# Mutational analysis of a minibinder against a Clostridium DUF2634 domain-containing protein

Target, the DUF2634 domain-containing protein from Clostridium: MSILPTDILNVATLTDSSEELPIFKEYAWDFDNDEFIIQDGELVIVEKNEALKVWIYKALKTPKFRYVAYDYYYGNEFESLVGKEYDSELVSIELKALIEKCLLVNKYIQSVDSVDLEFNDGKVTGTIYLTTIYDSMEQEVDVDV

Starting minibinder: MKQEEIFEKLLEDARAGNYGPSDALLEFLKDWDEEEIKNFVVEFAKEVYEKDKDLAFTFLPLNTLAFNLGIDDTLELQLEVYKWIKSKQ

Computed backbone of the complex, before any changes:
Amino acid sequence: MSILPTDILNVATLTDSSEELPIFKEYAWDFDNDEFIIQDGELVIVEKNEALKVWIYKALKTPKFRYVAYDYYYGNEFESLVGKEYDSELVSIELKALIEKCLLVNKYIQSVDSVDLEFNDGKVTGTIYLTTIYDSMEQEVDVDV
Amino acid sequence: MKQEEIFEKLLEDARAGNYGPSDALLEFLKDWDEEEIKNFVVEFAKEVYEKDKDLAFTFLPLNTLAFNLGIDDTLELQLEVYKWIKSKQ
Repeated sequence: MSILPTDILNVATLTDSSEELPIFKEYAWDFDNDEFIIQDGELVIVEKNEALKVWIYKALKTPKFRYVAYDYYYGNEFESLVGKEYDSELVSIELKALIEKCLLVNKYIQSVDSVDLEFNDGKVTGTIYLTTIYDSMEQEVDVDV
Repeated sequence: MKQEEIFEKLLEDARAGNYGPSDALLEFLKDWDEEEIKNFVVEFAKEVYEKDKDLAFTFLPLNTLAFNLGIDDTLELQLEVYKWIKSKQ
């Protein structure tokens, strides 16, 4: 939807932030070493879904995500030992809700379509499937809890 | 409310995965211009780094908070914080 004089009305842009978003940009990130990528002494810019992968990676490293994932895993484990059910499908539903809370604050991300995550040896690993304003994307998850 | 108290509350919110600004923060900042808000976000990111020393966590609140406060391009802010971090090493 086009809005009247978006280029001229900065106040209108602030009040109608859904009209046209600038290209999402981030600095490229080395996921293995957890630091910026530097080429020729400078940080490297990535755009669109490549940039969103960097942002999402950082978002999922928050202490809250790690704490909730830990609590669901170990809380359910204790309850299973006392005869309560432990169900990987239920864990995936709860993790999807947490991921939605963490990620959907970003207006470039339209939906978390599904999650395929599991808990292994103190890690949450797998893939989340997203739709952004640019295209569908997949985000690998590998977070220590 | 003092800036330090606001930073503590923002840090607690960020650790809880709550990256949207609270009503109290928006009221505190409501008369600030864009440059003042940019400086606030940079100083908050520096505070996060001082307490956590985690680069990824340092830059996520900066990016998300800035965006939710109407700052569309955070690259300059991230570079400023990154250079500051390197200057302390």

All structures and binding effects reported here were computed, not measured.

## 1. L79V

L79V, placed in the starting design, was predicted to be highly unfavorable to binding, so that design remained the baseline. Binder Leu79, in helix 5, had rested against target Leu43, whereas the variant could not be placed reliably on the target. The shorter valine may have fallen short of this hydrophobic partner.

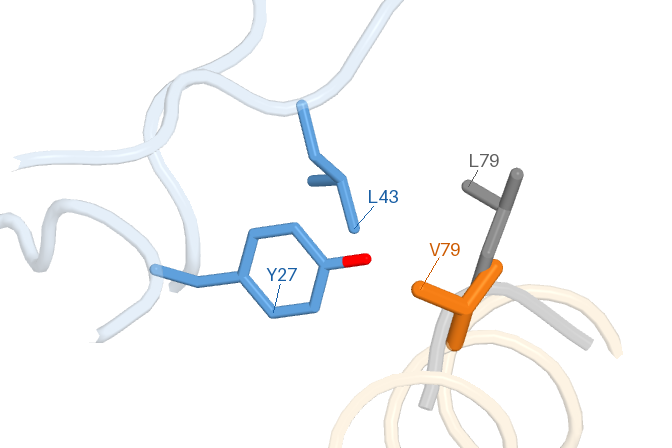
L79V beside target Tyr27 and Leu43, with the old side chain gray, the new one orange and target residues blue. Only one of the repeated predictions is pictured each time, with dashes for its possible hydrogen bonds; only those that persist from model to model count as bonds in the text.

## 2. L75W

The L75W variant was predicted to bind far more weakly than the baseline. Binder Leu75, in helix 5, had nestled among target Lys25, Glu26, Tyr27 and Ile45, with a backbone hydrogen bond to Tyr27. Tryptophan gave no dependable binding mode, suggesting that its large ring did not fit.

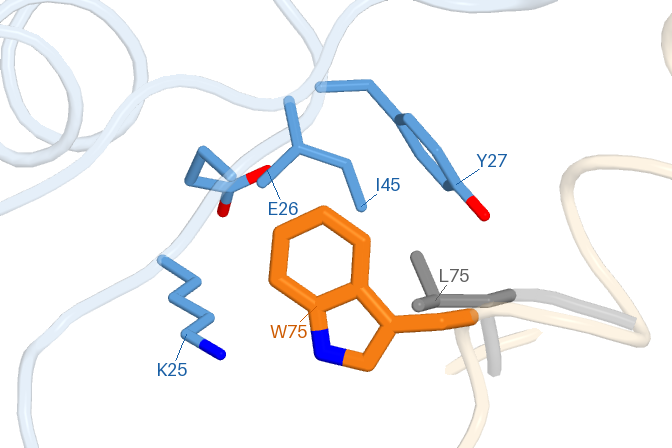
L75W with target Lys25, Glu26, Tyr27 and Ile45.

## 3. A16Q+Y19E+L79V

A16Q+Y19E+L79V was a large predicted loss for binding. Binder Ala16 (helix 1) had grazed target Lys64, and binder loop residue Tyr19 had lain against target Thr62. No reliable complex emerged, but L79V alone had done the same, so the other mutations could not be judged.

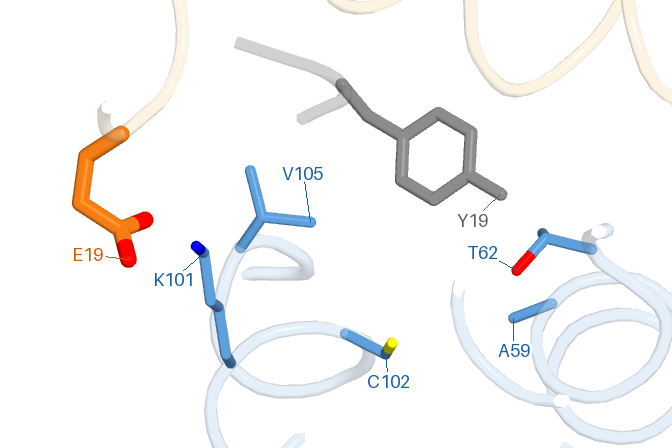
Y19E, superposed on the earlier pose, near target Ala59, Thr62 and Lys101.

## 4. Y19R+F67Y+L75Y

In the model, Y19R+F67Y+L75Y appeared strongly unfavorable to binding. Binder Phe67, in helix 4, had contacted target Lys107 and Tyr108, while the variant's placement was uncertain. Another aromatic ring at binder position 75 was a plausible cause, although it was not isolated.

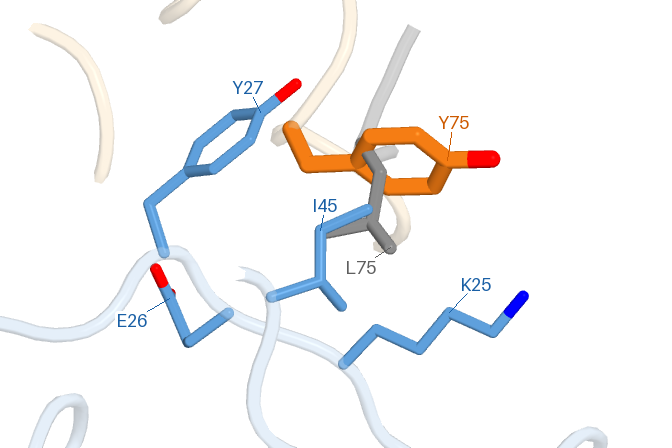
L75Y among target Lys25, Glu26, Tyr27 and Ile45.

## 5. Y19A+F59I+L75W

Compared with the baseline, Y19A+F59I+L75W was expected to bind much more weakly. Binder Phe59, in helix 4, had made an aromatic contact with target Phe36. The variant had no well-defined pose, for which L75W could have been sufficient.

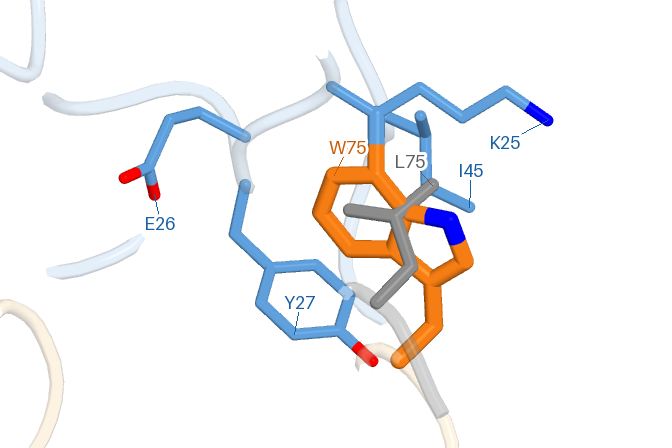
L75W next to target Lys25, Glu26, Tyr27 and Ile45.

## 6. F57M+G70I+Q78H

F57M+G70I+Q78H was a major computed loss for binding. Binder Phe57 (helix 4) had covered target Thr62 and Pro63, and binder Gln78 (helix 5) had hydrogen-bonded to target Glu26 while leaning on Tyr27. Binder loop residue Gly70 had no persistent contact. Without a credible complex, the cause remained unresolved.

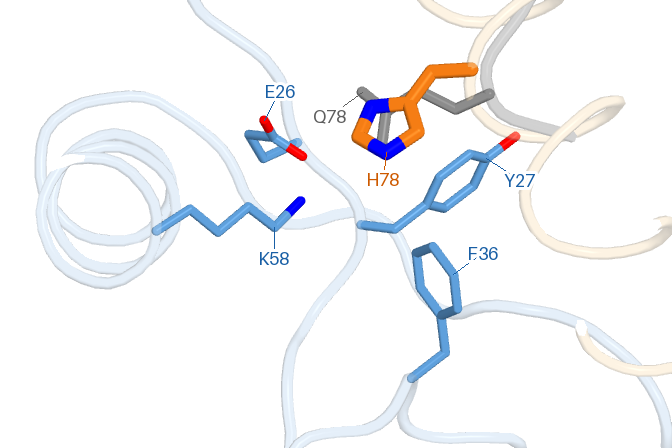
Q78H, superposed on the earlier pose, with target Glu26, Tyr27, Phe36 and Lys58.

## 7. A16K+F59Y+L75D

Introducing A16K+F59Y+L75D was predicted to be very unfavorable to binding. The variant found no convincing placement. Aspartate at binder position 75 would have replaced hydrophobic packing with a negative charge near target Glu26, although the other mutations may also have contributed.

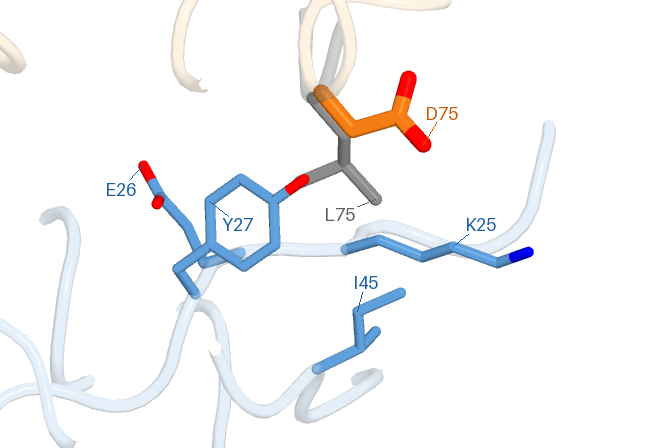
L75D, superposed on the earlier pose, beside target Lys25, Glu26, Tyr27 and Ile45.

## 8. L75V

The L75V variant had far weaker predicted binding than the baseline, still the starting design. Leucine's contacts with target Lys25 to Tyr27 and Ile45 gave way to an uncertain pose. Since both smaller and larger hydrophobic residues fared badly, this site probably depended on shape as well as hydrophobicity.

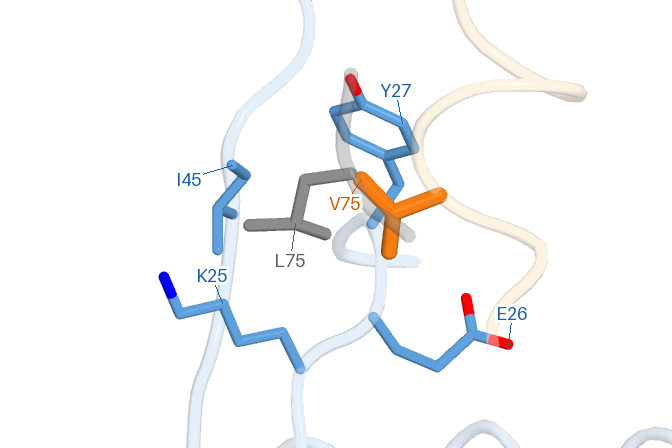
L75V with target Lys25, Glu26, Tyr27 and Ile45.

## 9. D72Y

D72Y was a large predicted gain for binding and entered the baseline. Binder loop residue Asp72 had touched only target Pro22. Tyrosine spread across target Leu21 and Pro22 and hydrogen-bonded to Lys107, so its ring and hydroxyl apparently suited this mixed surface. Elsewhere, backbone-mediated hydrogen bonds formed from binder Ala16, Gly17 and Tyr19 to target Lys101, Thr62 and Ala59, respectively.

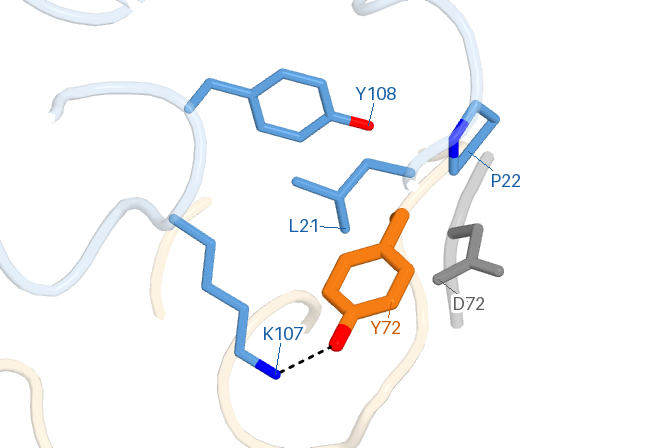
D72Y with target Leu21, Pro22, Lys107 and Tyr108.

## 10. A14S+N18E+A56E

In the new baseline, A14S+N18E+A56E was modelled as unfavorable to binding and was dropped. Binder Ala56 (helix 4) had sat against target Trp29 and Lys61. Glutamate formed a salt bridge with Lys61, but left Trp29 and approached the like-charged target Asp34, possibly outweighing that benefit. Binder positions 14 and 18 also lost hydrogen bonds to target Thr62 and Lys101, respectively.

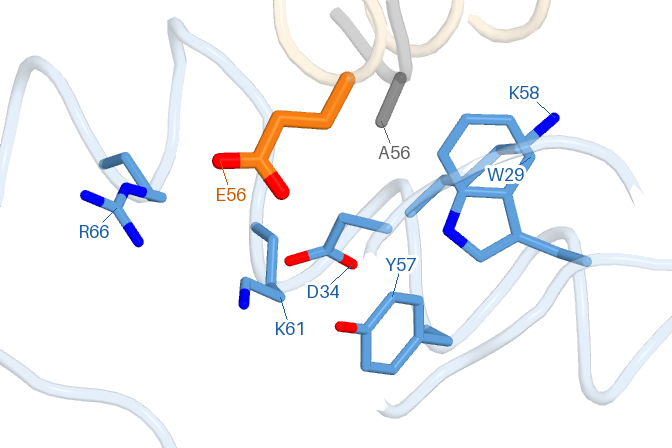
A56E near target Trp29, Asp34 and Lys61.

## 11. N63V+Y72D+L75M

The N63V+Y72D+L75M variant was predicted to bind more weakly than the baseline. In a different pose, binder position 63 (helix 4) lost its hydrogen bond to target Glu26 and its contact with Trp55. Binder Met75 preserved leucine's contacts, but Asp72 merely brushed target Lys25. Reversing step 9 probably contributed to the decline.

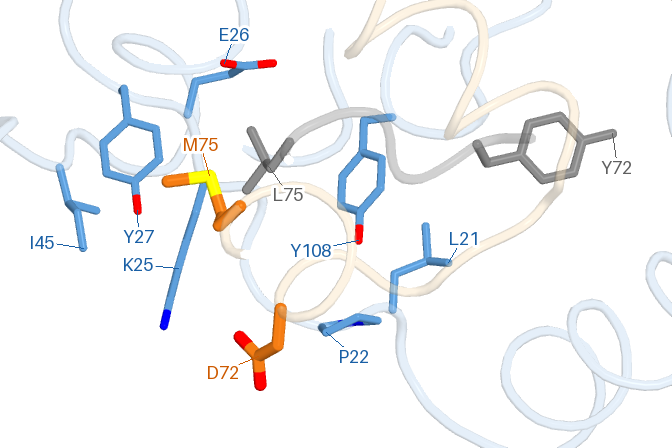
L75M and Y72D with target Leu21, Pro22, Lys25 and Tyr27.

## 12. G17S+T64I+Q78D

G17S+T64I+Q78D was a predicted loss for binding. Binder Gln78 had hydrogen-bonded to target Glu26 and Lys58, whereas aspartate lost these bonds and may have repelled Glu26. The pose shifted, and binder Ser17 lacked glycine's backbone bond to target Thr62. Binder Ile64 (helix 4), like threonine, contacted target Trp55.

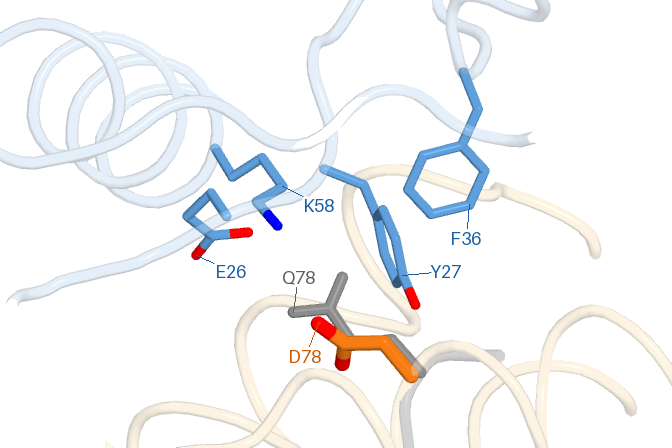
Q78D beside target Glu26, Tyr27, Phe36 and Lys58.

## 13. Q78L

Q78L alone appeared highly unfavorable to binding in the model. Leucine could not reproduce glutamine's hydrogen bonds to target Glu26 and Lys58, and no trustworthy pose remained. Together with the histidine and aspartate variants, this suggested a preference for glutamine's neutral amide and reach.

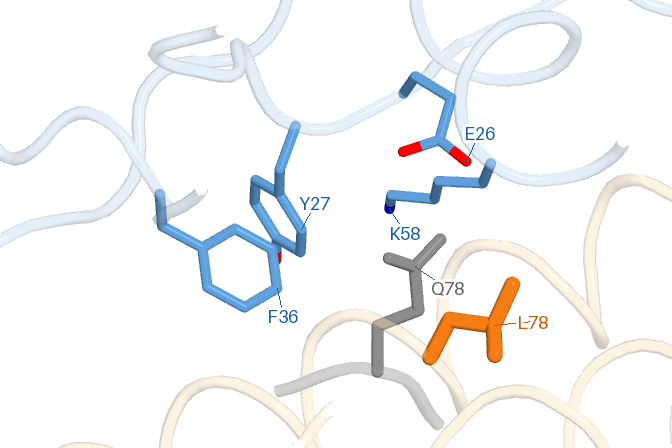
Q78L, superposed on the earlier pose, near target Glu26, Tyr27, Phe36 and Lys58.

## 14. N18E+N63H+F67Y

Against the baseline, N18E+N63H+F67Y had much weaker computed binding. In a shifted pose, binder His63 touched target Phe24 and hydrogen-bonded to Trp55 instead of Glu26. Binder position 67 exchanged target Phe24, Trp55 and Asn106 for Lys107, while binder position 18 lost its bond to target Lys101. No single mutation could be blamed.

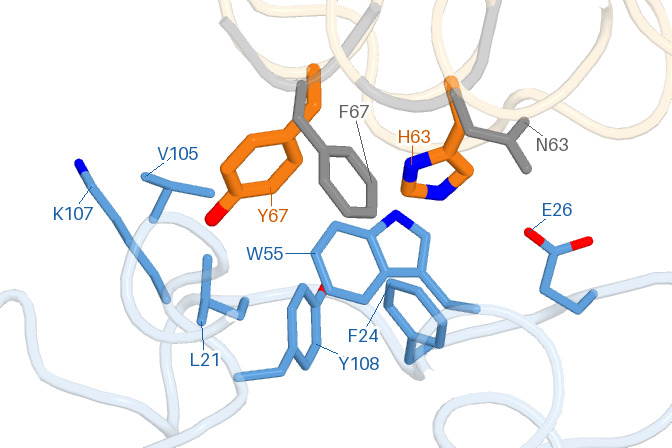
F67Y and N63H with target Phe24, Glu26, Trp55 and Lys107.

## 15. A56N

A56N was a large predicted loss for binding. Alanine had packed against target Trp29 and Lys61, but asparagine only skimmed these and nearby residues as the pose moved. A polar side chain with low helix propensity may have suited this packing site poorly.

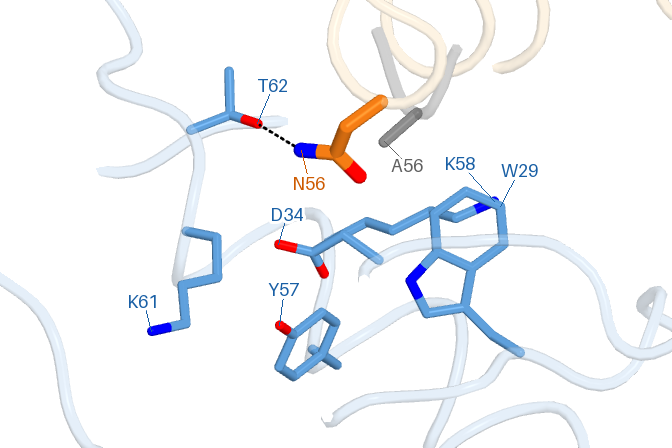
A56N near target Trp29, Lys58, Lys61 and Thr62.

## 16. D52E+A56I+L60H

D52E+A56I+L60H was predicted to be favorable to binding and was carried into the baseline. Binder Ile56 kept target Trp29 and Lys61 and added Asp34 and Lys58. Binder His60 (helix 4) retained target Lys58, Ala59 and Thr62 and added Trp55, while binder Glu52 (helix 3) newly reached target Tyr67. Broader packing plausibly explained the joint gain.

The pose shifted, and binder Ala14 and Arg15 lost backbone bonds to target Thr62. These had also disappeared in steps 12, 14 and 15, so their loss alone was unlikely to explain those outcomes.

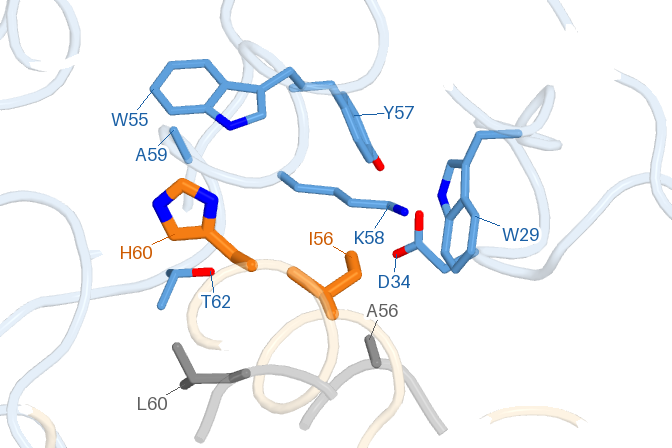
A56I and L60H with target Trp29, Asp34, Trp55 and Lys58.

## 17. K9Q+D13N+D33S

The K9Q+D13N+D33S variant was expected to bind about as well as the baseline and was not retained. Binder positions 9 and 13 (helix 1) and 33 (a loop) had no lasting target contact before or after. A pose shift separated binder Phe57 from target Thr62 and Arg66 at no evident cost.

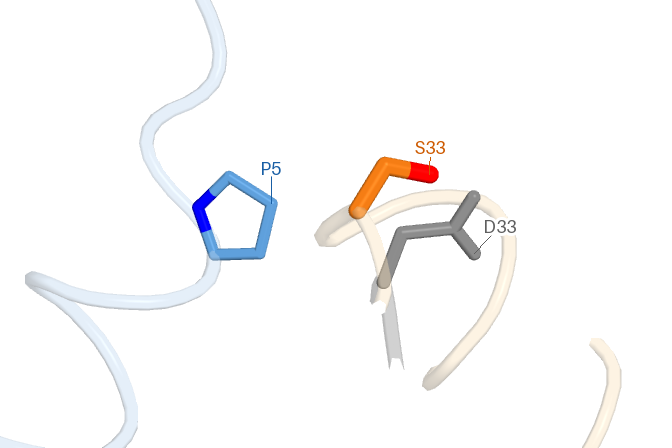
D33S with target Pro5.

## 18. N39Q

N39Q was essentially binding-neutral in the prediction, leaving the baseline unchanged. Neither amide at this helix 3 position of the binder steadily engaged the target.

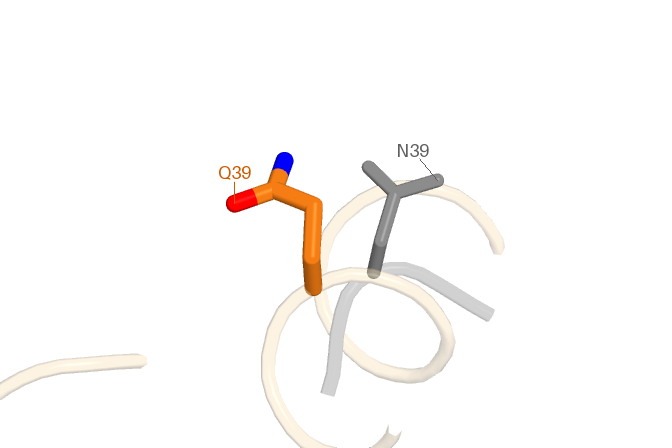
N39Q, with no target residue close enough to be drawn.

## 19. S22T+N63V+F67L

S22T+N63V+F67L was modelled as favorable to binding and was kept. In a shifted pose, binder Val63 traded a hydrogen bond to target Glu26 for packing against Trp55, to which binder Thr64 gained a hydrogen bond. Binder Leu67 kept target Phe24 but released Asn106 and Tyr108, and binder loop position 22 stayed off the interface. A better fit around target Trp55 may have helped, but this seemed to depend on context, because the same valine made no stable contact in step 11.

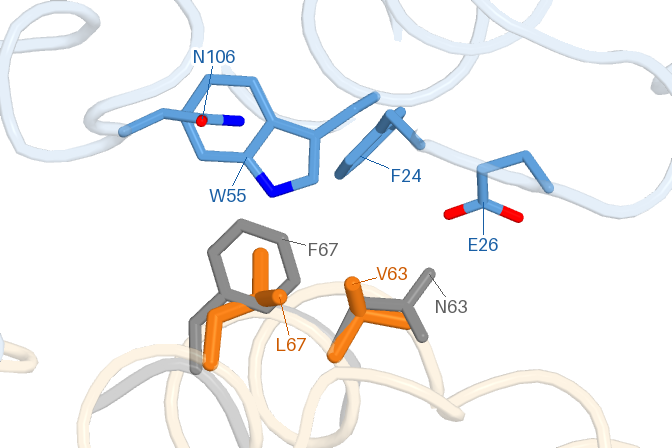
F67L and N63V with target Phe24, Glu26, Trp55 and Asn106, the old binder superposed on the new pose.

## Final design and target preferences

The best design carried S22T+D52E+A56I+L60H+N63V+F67L+D72Y. It had a confidently modelled interface and was predicted to bind far better than the start.

Final sequence: MKQEEIFEKLLEDARAGNYGPTDALLEFLKDWDEEEIKNFVVEFAKEVYEKEKDLIFTFHPLVTLALNLGIYDTLELQLEVYKWIKSKQ

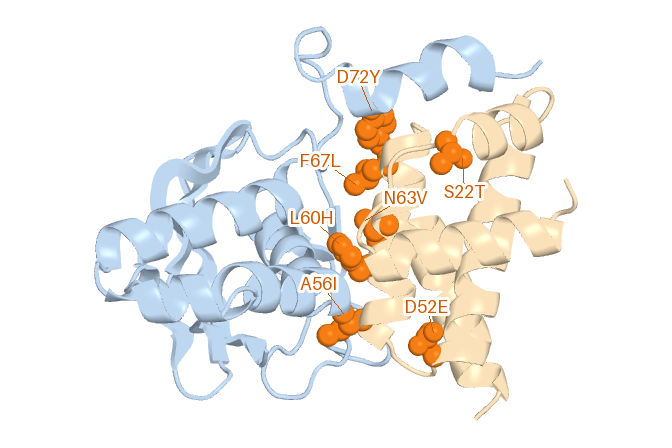
The final complex, with the target pale blue, the binder pale orange and side chains that differ from the start as orange spheres.

The predictions favored an interface carried by binder helices 4 and 5 and the loop between them. Single mutations gave the clearest preferences: leucine at 75 against target Lys25 to Tyr27 and Ile45, glutamine at 78 to hydrogen-bond with target Glu26, leucine over valine at 79, and tyrosine at 72 across target Leu21 and Pro22.

In helix 4, the favored residues were supported only in combination: binder Ile56 by target Trp29, binder His60 and Val63 around target Trp55, and binder Leu67 on target Phe24. The original binder Phe59 and Tyr82 supplied aromatic packing against target Phe36, and binder Thr64 a hydrogen bond to target Trp55.

The predictions disfavored tryptophan or valine at binder position 75, leucine at 78 and asparagine at 56. Less directly, they argued against acidic side chains near target Glu26 or Asp34. Steps confined to positions outside the interface made little difference.